The chemical problem on this integrase is a surface with two characters: helices exposing aliphatic and aromatic side chains lie beside a polar region rich in arginine, with acids scattered through it. A binder has to cover the greasy part while compensating any charges it takes out of water. Every structure and effect described here comes from computational prediction, with nothing measured.

The target sequence: MGRKPTRNKNLPPGMRARHRGKVTYYYYDHGGKPRREEPLGTDFVLAVRRWSEIEQTELPKALAPTINDAFAAYIRDVLPGKAQSSQQANLVQIGLLKKFFDGAPLEEIEPMHVKQYMHWRHKKAIEWYESKKRPAPPNAGRVRANRDIEVLSHMFNFAREIGMTKAANPCLGIKKYSESGRDVYVEDDLFRKVYDHADQPTRDAMDLAYLTGQRPQDTLLHDERDIRDNFLHIDQGKTGKKLRMEVTGELMAVINRIRARKAEYKIVSTALVVNEKGERMTLDTLQRRFRDARRKAGVRDNEFQFRDLRAKAGTDKTDSTGDIRQAQRQLGHTSVTMTEHYVRNRRGDKVKPTK

The starting 90-residue minibinder: MVKDKEKEFILDTEMGELTVHLEIKDDILHLKIKVKGSIVGTIELPLGNVNDPGEYRPMDDLLELLFDDEDVTFENSQIIKEKIKEFLNE

In silico complex, binder last:
Amino acid sequence: MGRKPTRNKNLPPGMRARHRGKVTYYYYDHGGKPRREEPLGTDFVLAVRRWSEIEQTELPKALAPTINDAFAAYIRDVLPGKAQSSQQANLVQIGLLKKFFDGAPLEEIEPMHVKQYMHWRHKKAIEWYESKKRPAPPNAGRVRANRDIEVLSHMFNFAREIGMTKAANPCLGIKKYSESGRDVYVEDDLFRKVYDHADQPTRDAMDLAYLTGQRPQDTLLHDERDIRDNFLHIDQGKTGKKLRMEVTGELMAVINRIRARKAEYKIVSTALVVNEKGERMTLDTLQRRFRDARRKAGVRDNEFQFRDLRAKAGTDKTDSTGDIRQAQRQLGHTSVTMTEHYVRNRRGDKVKPTK
Amino acid sequence: MVKDKEKEFILDTEMGELTVHLEIKDDILHLKIKVKGSIVGTIELPLGNVNDPGEYRPMDDLLELLFDDEDVTFENSQIIKEKIKEFLNE
């Protein structure tokens, strides 16, 4: 129970949360005198679904269905079937879509308004970076706009399926932005410049991120206990995909270097990337130390970000093997097209002269 | 040491201002992200864990939805953590 009239202490309006030990209980606040609260259970996902069902029943239906009505039904009936992380991401996206469309009737939303939303996301991102006196990323807001439109499109199709609207899905036929992301390939000499100014734990993280092609968060989770039968077993936290990476070549050399240093300093942690106290390095510490190394090397923020090591790994592996499918497997992409976009847009195609 | 209290501050993002709501209740820190007054995300941390950097991963994942630039994401994560420390010391 919240203590003051902050109606949205939890998530959706009218939902309340009460924490009892390690368990959170969710309630719907009907208001009234005396105040009537309806239990929604302890599962956040199920509580949001039950909240949406109550909202649908309590709201008057005097006007044509709006985007808010459709998203309420979507949250109730569609969202619970998704993974919890996707549900949270979709709730943020829905919030932004509702901010732009704010109660618009479904029948009034046209393809031109969808394009306006996409331009609005991109333009606002650009303006924001300029206001911070920073170079905007080339695709500032654009990939996220594409993802928001996917959610909007899915909701529209759902609303049509349940008979809430006969309006055409305004997202159909909309040309999405190119997803070329950061158009930055970190050359070996730039990598070395920053590397040479990094402390040893940061160098270990850079080496592992490059050699494994994993995201920073996943790189920091690598553990000696995950090395079995000469394979590093990786469970990608964002996607849930699993892969086994053979520990050979430079990867083996880096792992052996780490093991030797841990033995010399009598470090008992099984983490591969450890700080000077022998504790698993945190993402905060890695980001701070990498930024410091980059600054000391005289390298600008937009020239080299730690996440660029994953793109470099994919590009370099494709160049060395001639097989983009090996890069696809290392990156955990579900299609070759996604890997081709990631690899080729970051460096340009390597072509041989006619002779 | 239950000090039921709450505070809000504004997070300036590419998409405009978002409200971050902090609330301590029953020794749990509740961090809520609001868009146009609606809660779109929540993170709950027991007060004993607020100095454990690993406990903030759900917040950092949420911030990755709001910012394209890795350095900007990190800076805003630090802003929120500083605000949490200030809030806890009030």

Round one tries R57E, and predicted affinity turns out lower. The binder's R57, in helix 1, lies against target Q217 and pairs with D218. The variant cannot be placed reliably, but an acid facing that aspartate would plausibly be repelled.

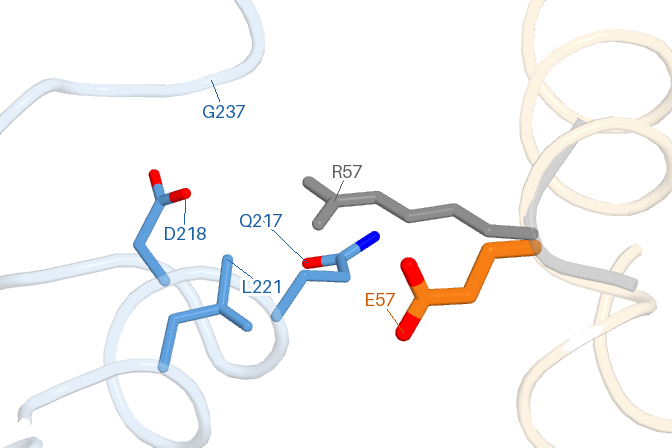
R57E overlaid on the earlier pose near target Q217 and D218, with the old side chain gray, the new orange and target residues blue. These views use one predicted model apiece and draw its polar contacts as dashes; the discussion ignores those that don't recur across predictions.

Under E14Y, K25L and E70Q, modelled binding is worse. The binder's loop residue E14 contacts target A125, W128 and Y129, while its K25, in strand 2, has no steady partner. Binder E70, in helix 2, hydrogen bonds to target Q287 and the backbone of F306 and R307. A neutral amide may serve that site less well, though the swaps cannot be separated.

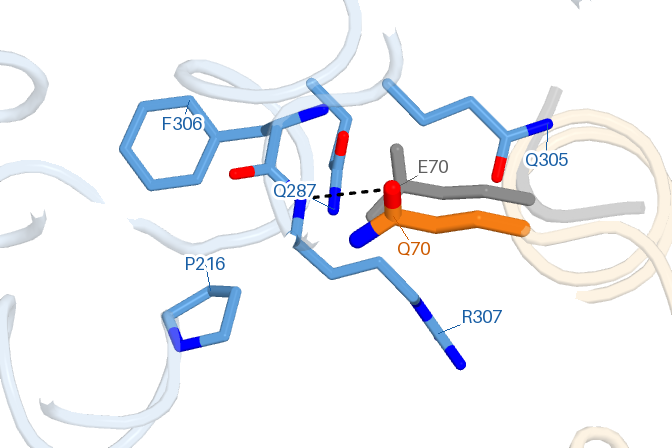
E70Q among target Q287, Q305, F306 and R307.

With L65W and E75Y, predicted binding suffers. Binder L65, in helix 1, rests on target A89 and V92, and binder E75, in helix 2, bridges target R134 and R291. No dependable complex emerges, but an indole could crowd the first site, and tyrosine gives up the charge at the second.

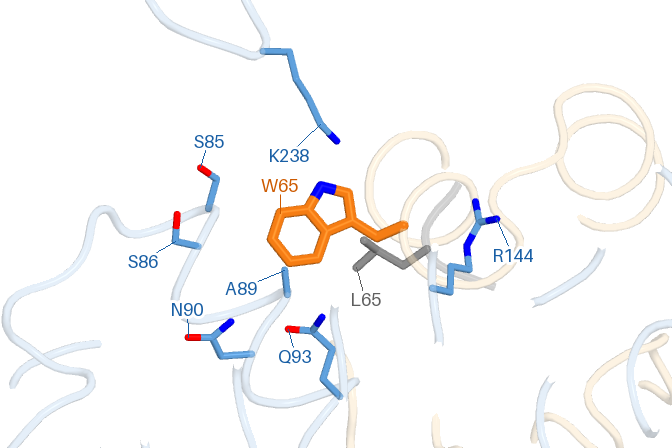
L65W overlaid on the earlier pose near target A89, Q93 and R144.

The M15W and S38Q variant is predicted to engage the target less strongly than the current lead. The binder's loop methionine fits against target L96, W120 and R121, whereas its S38, in strand 4, makes no consistent contact. I suspect a rigid, bulky ring cannot follow the flexible methionine into that space.

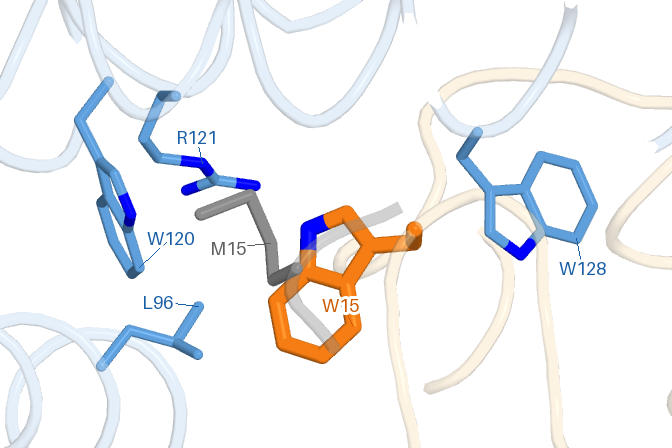
M15W overlaid on the earlier pose near target L96, W120 and R121.

Modelling suggests that E6T, D71E and F74E together loosen binding. Binder E6, in strand 1, lacks a regular partner. In helix 2, D71 pairs with target R291 and R294, and binder F74 lies across target D284, Q287, R288 and R291. Trading that ring for an acid beside an aspartate looks costly, although lengthening D71 might also disturb its salt bridges.

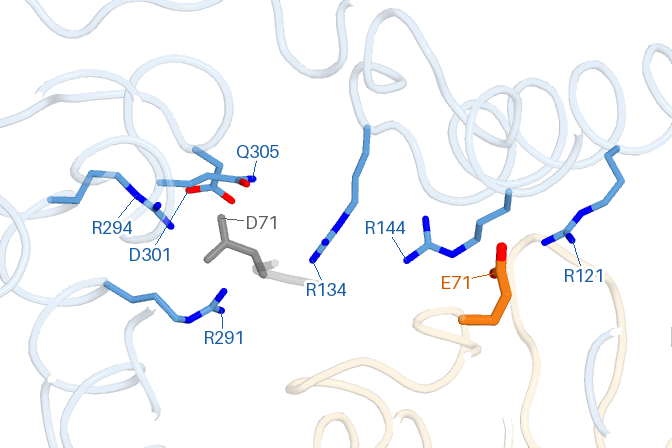
D71E overlaid on the earlier pose near target R291, R294 and D301.

Once D12R and E14D are introduced, the design is expected to bind more weakly. Binder D12, in strand 1, hydrogen bonds to target W128 and pairs with K132, so arginine would bring like charges together. Shortening binder E14 may also cost its hydrogen bond to target Y129.

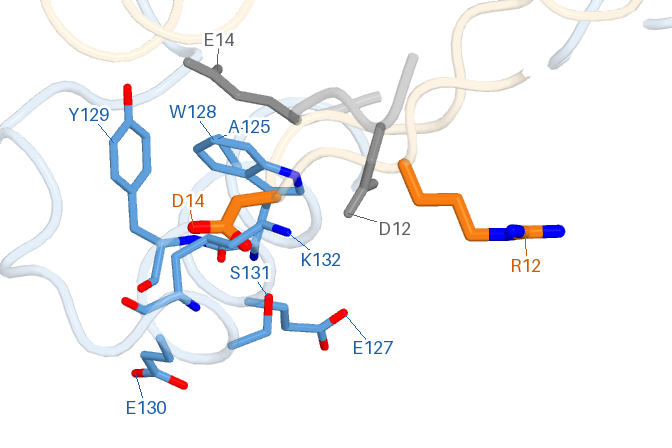
D12R and E14D overlaid on the earlier pose near target W128, Y129 and K132.

Following G16P, E23S and K25N, computed affinity comes out lower. The binder's loop residue G16 only grazes target K99, and neither strand 2 position holds a contact, so the interface explains little. Proline might strain the loop. The starting design remains the current lead.

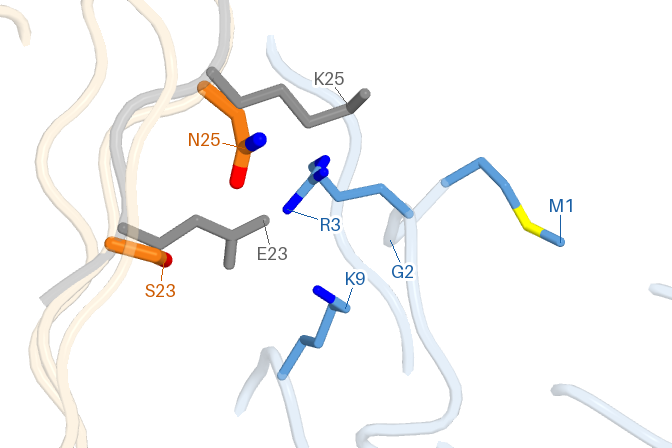
E23S and K25N overlaid on the earlier pose, with target M1, G2, R3 and K9.

Under E14P, M15V and R57W, predicted binding is far better, and all three carry forward. Binder P14 keeps the packing against target A125, W128 and Y129, losing the hydrogen bond to Y129 but gaining a backbone one with A125. Binder V15 retains the backbone bond to target K99 without methionine's packing, and binder W57 loses arginine's contacts and finds no stable replacement.

Elsewhere, binder L65 and L66 gain contacts with target Q88 and V92 respectively, while strand 1 trades its earlier contacts on target W128 for a backbone bond from D12. Proline may stiffen the loop and offer the aromatics a suitably nonpolar face, but no swap here is tested alone.

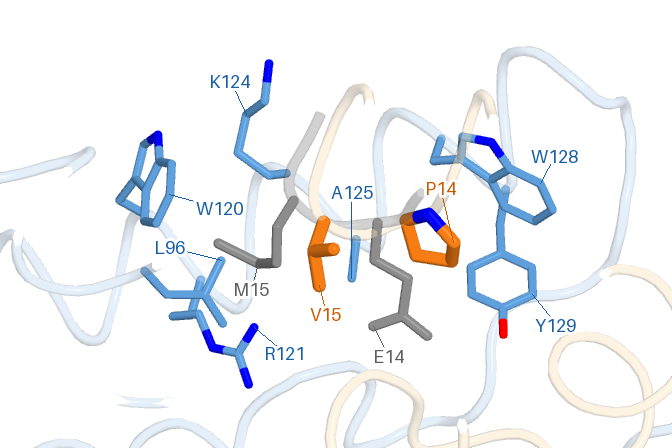
E14P and M15V beside target L96, A125, W128 and Y129.

With P53G and F67L, modelled binding suffers badly. Both sit in binder helix 1, where P53 brushes target T282 and the F67 backbone bonds to target R144. Such modest contacts hardly explain the drop; glycine may loosen the helix, or the phenyl ring may support the binder's own fold.

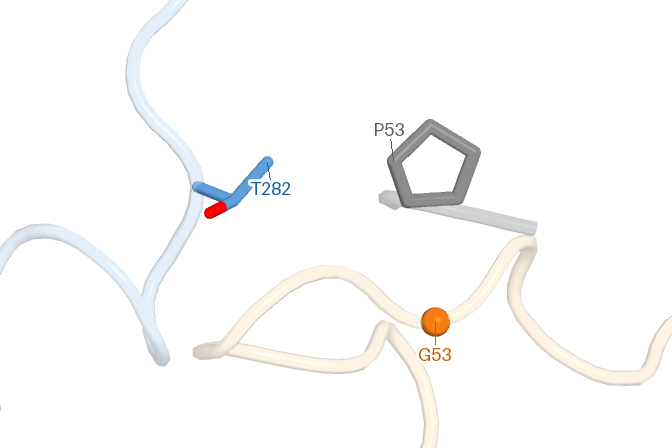
P53G overlaid on the earlier pose beside target T282.

The D71Q variant is predicted to engage the target far less strongly than the current lead. Binder D71 forms salt bridges with target R291 and R294 and a hydrogen bond with Q305. Glutamine would relieve the repulsion from nearby target D301, yet no convincing bound arrangement survives. This single swap suggests that the arginine pairing matters much more.

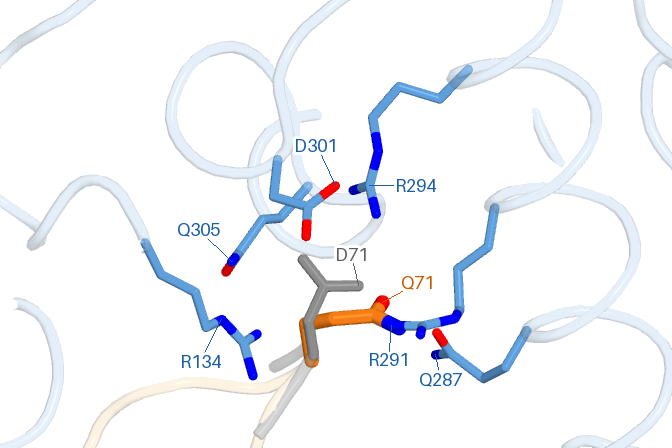
D71Q overlaid on the earlier pose near target R291, R294, D301 and Q305.

For G16A, E55D and E75R, the model suggests much looser binding. Binder G16 scarcely reaches the target, and E55, in helix 1, has no lasting contact. The likeliest culprit is the charge reversal at binder position 75, which puts an arginine where an acid joined target R134 and R291.

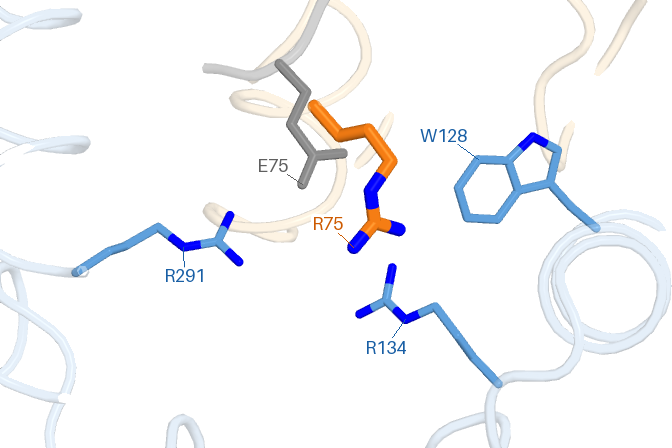
E75R near target W128, R134 and R291.

Once L62D and D71N go in, the design becomes a far weaker binder in prediction. Binder L62, in helix 1, leans on target Q88, and aspartate replaces that nonpolar surface with charge. Asparagine keeps the size of binder D71 but removes its charge, which fits the glutamine result, though either swap could be responsible.

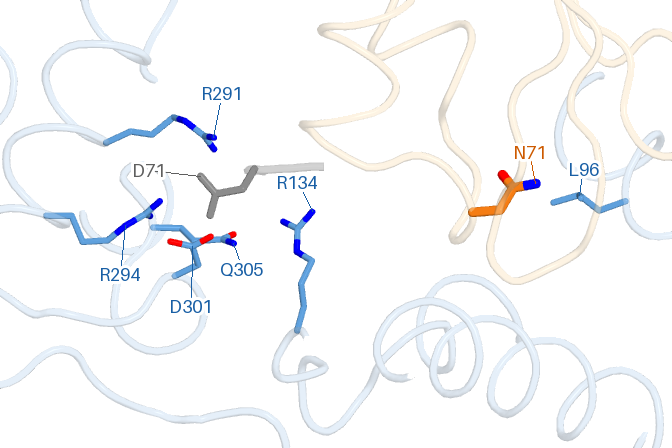
D71N overlaid on the earlier pose near target R291, R294 and D301.

Predicted affinity following N51F turns out far higher, making this the current lead. Neither side chain at this binder loop position touches the target steadily, so direct contact does not explain the gain. Further along, binder E64 and D68 both acquire salt bridges to target R307, and D68 settles against target R144. Perhaps phenylalanine steadies the binder in a shape that presents those acids better.

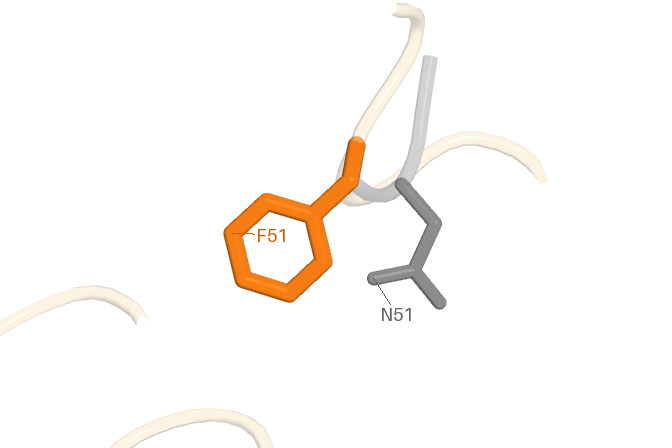
N51F, with no target residue close enough to draw.

Under W57R and D60Y, modelled binding is better, and both are kept. The restored binder R57 pairs with target D218 and lies against Q217 and G237. Also in helix 1, Y60 packs against target L283, which the aspartate only skimmed. Binder D61 and D12 gain hydrogen bonds to target Q217 and W128 respectively, and binder P53 closes on target T282. Both the salt bridge and the added nonpolar contact make chemical sense, but their shares are unresolved.

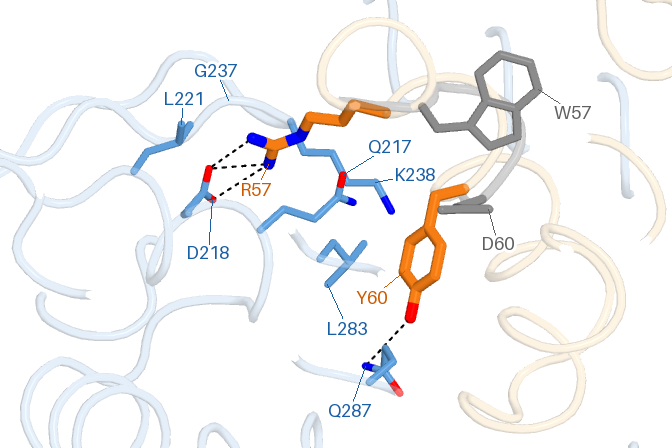
W57R and D60Y near target Q217, D218, G237 and L283.

The best design overall carries E14P, M15V, N51F and D60Y, and is predicted to bind far better than the start, through a confidently modelled interface: MVKDKEKEFILDTPVGELTVHLEIKDDILHLKIKVKGSIVGTIELPLGNVFDPGEYRPMYDLLELLFDDEDVTFENSQIIKEKIKEFLNE

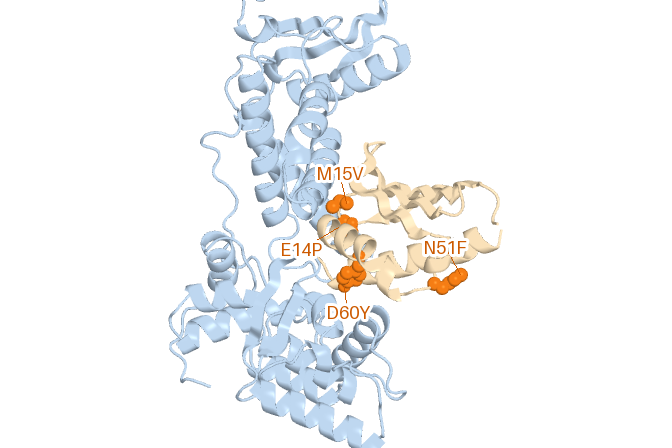
The whole final complex, target pale blue and binder pale orange, with side chains that differ from the start as orange spheres.

The predictions favor a binder that meets the target's arginines with acids at positions 64, 68, 71 and 75, with D71 the most directly supported, and that offers E70 to the target backbone. The target's acids are met by bases, binder R57 at target D218 and binder K81 at target D284. Compact nonpolar side chains appear to suit binder positions 14 and 15, while its V35, V40, L62, L65 and L66 cover the target helix running from Q88 to K99. Rings at binder positions 60 and 74 add packing, and F51 seems to help indirectly.

The predictions argue against an acid at binder position 57 or a neutral amide at 71. Less certainly, because the swaps come in groups, they disfavor reversing the charge at 12 or 75, tryptophan at 15 or 65, and acids in place of the packing residues at 62 and 74.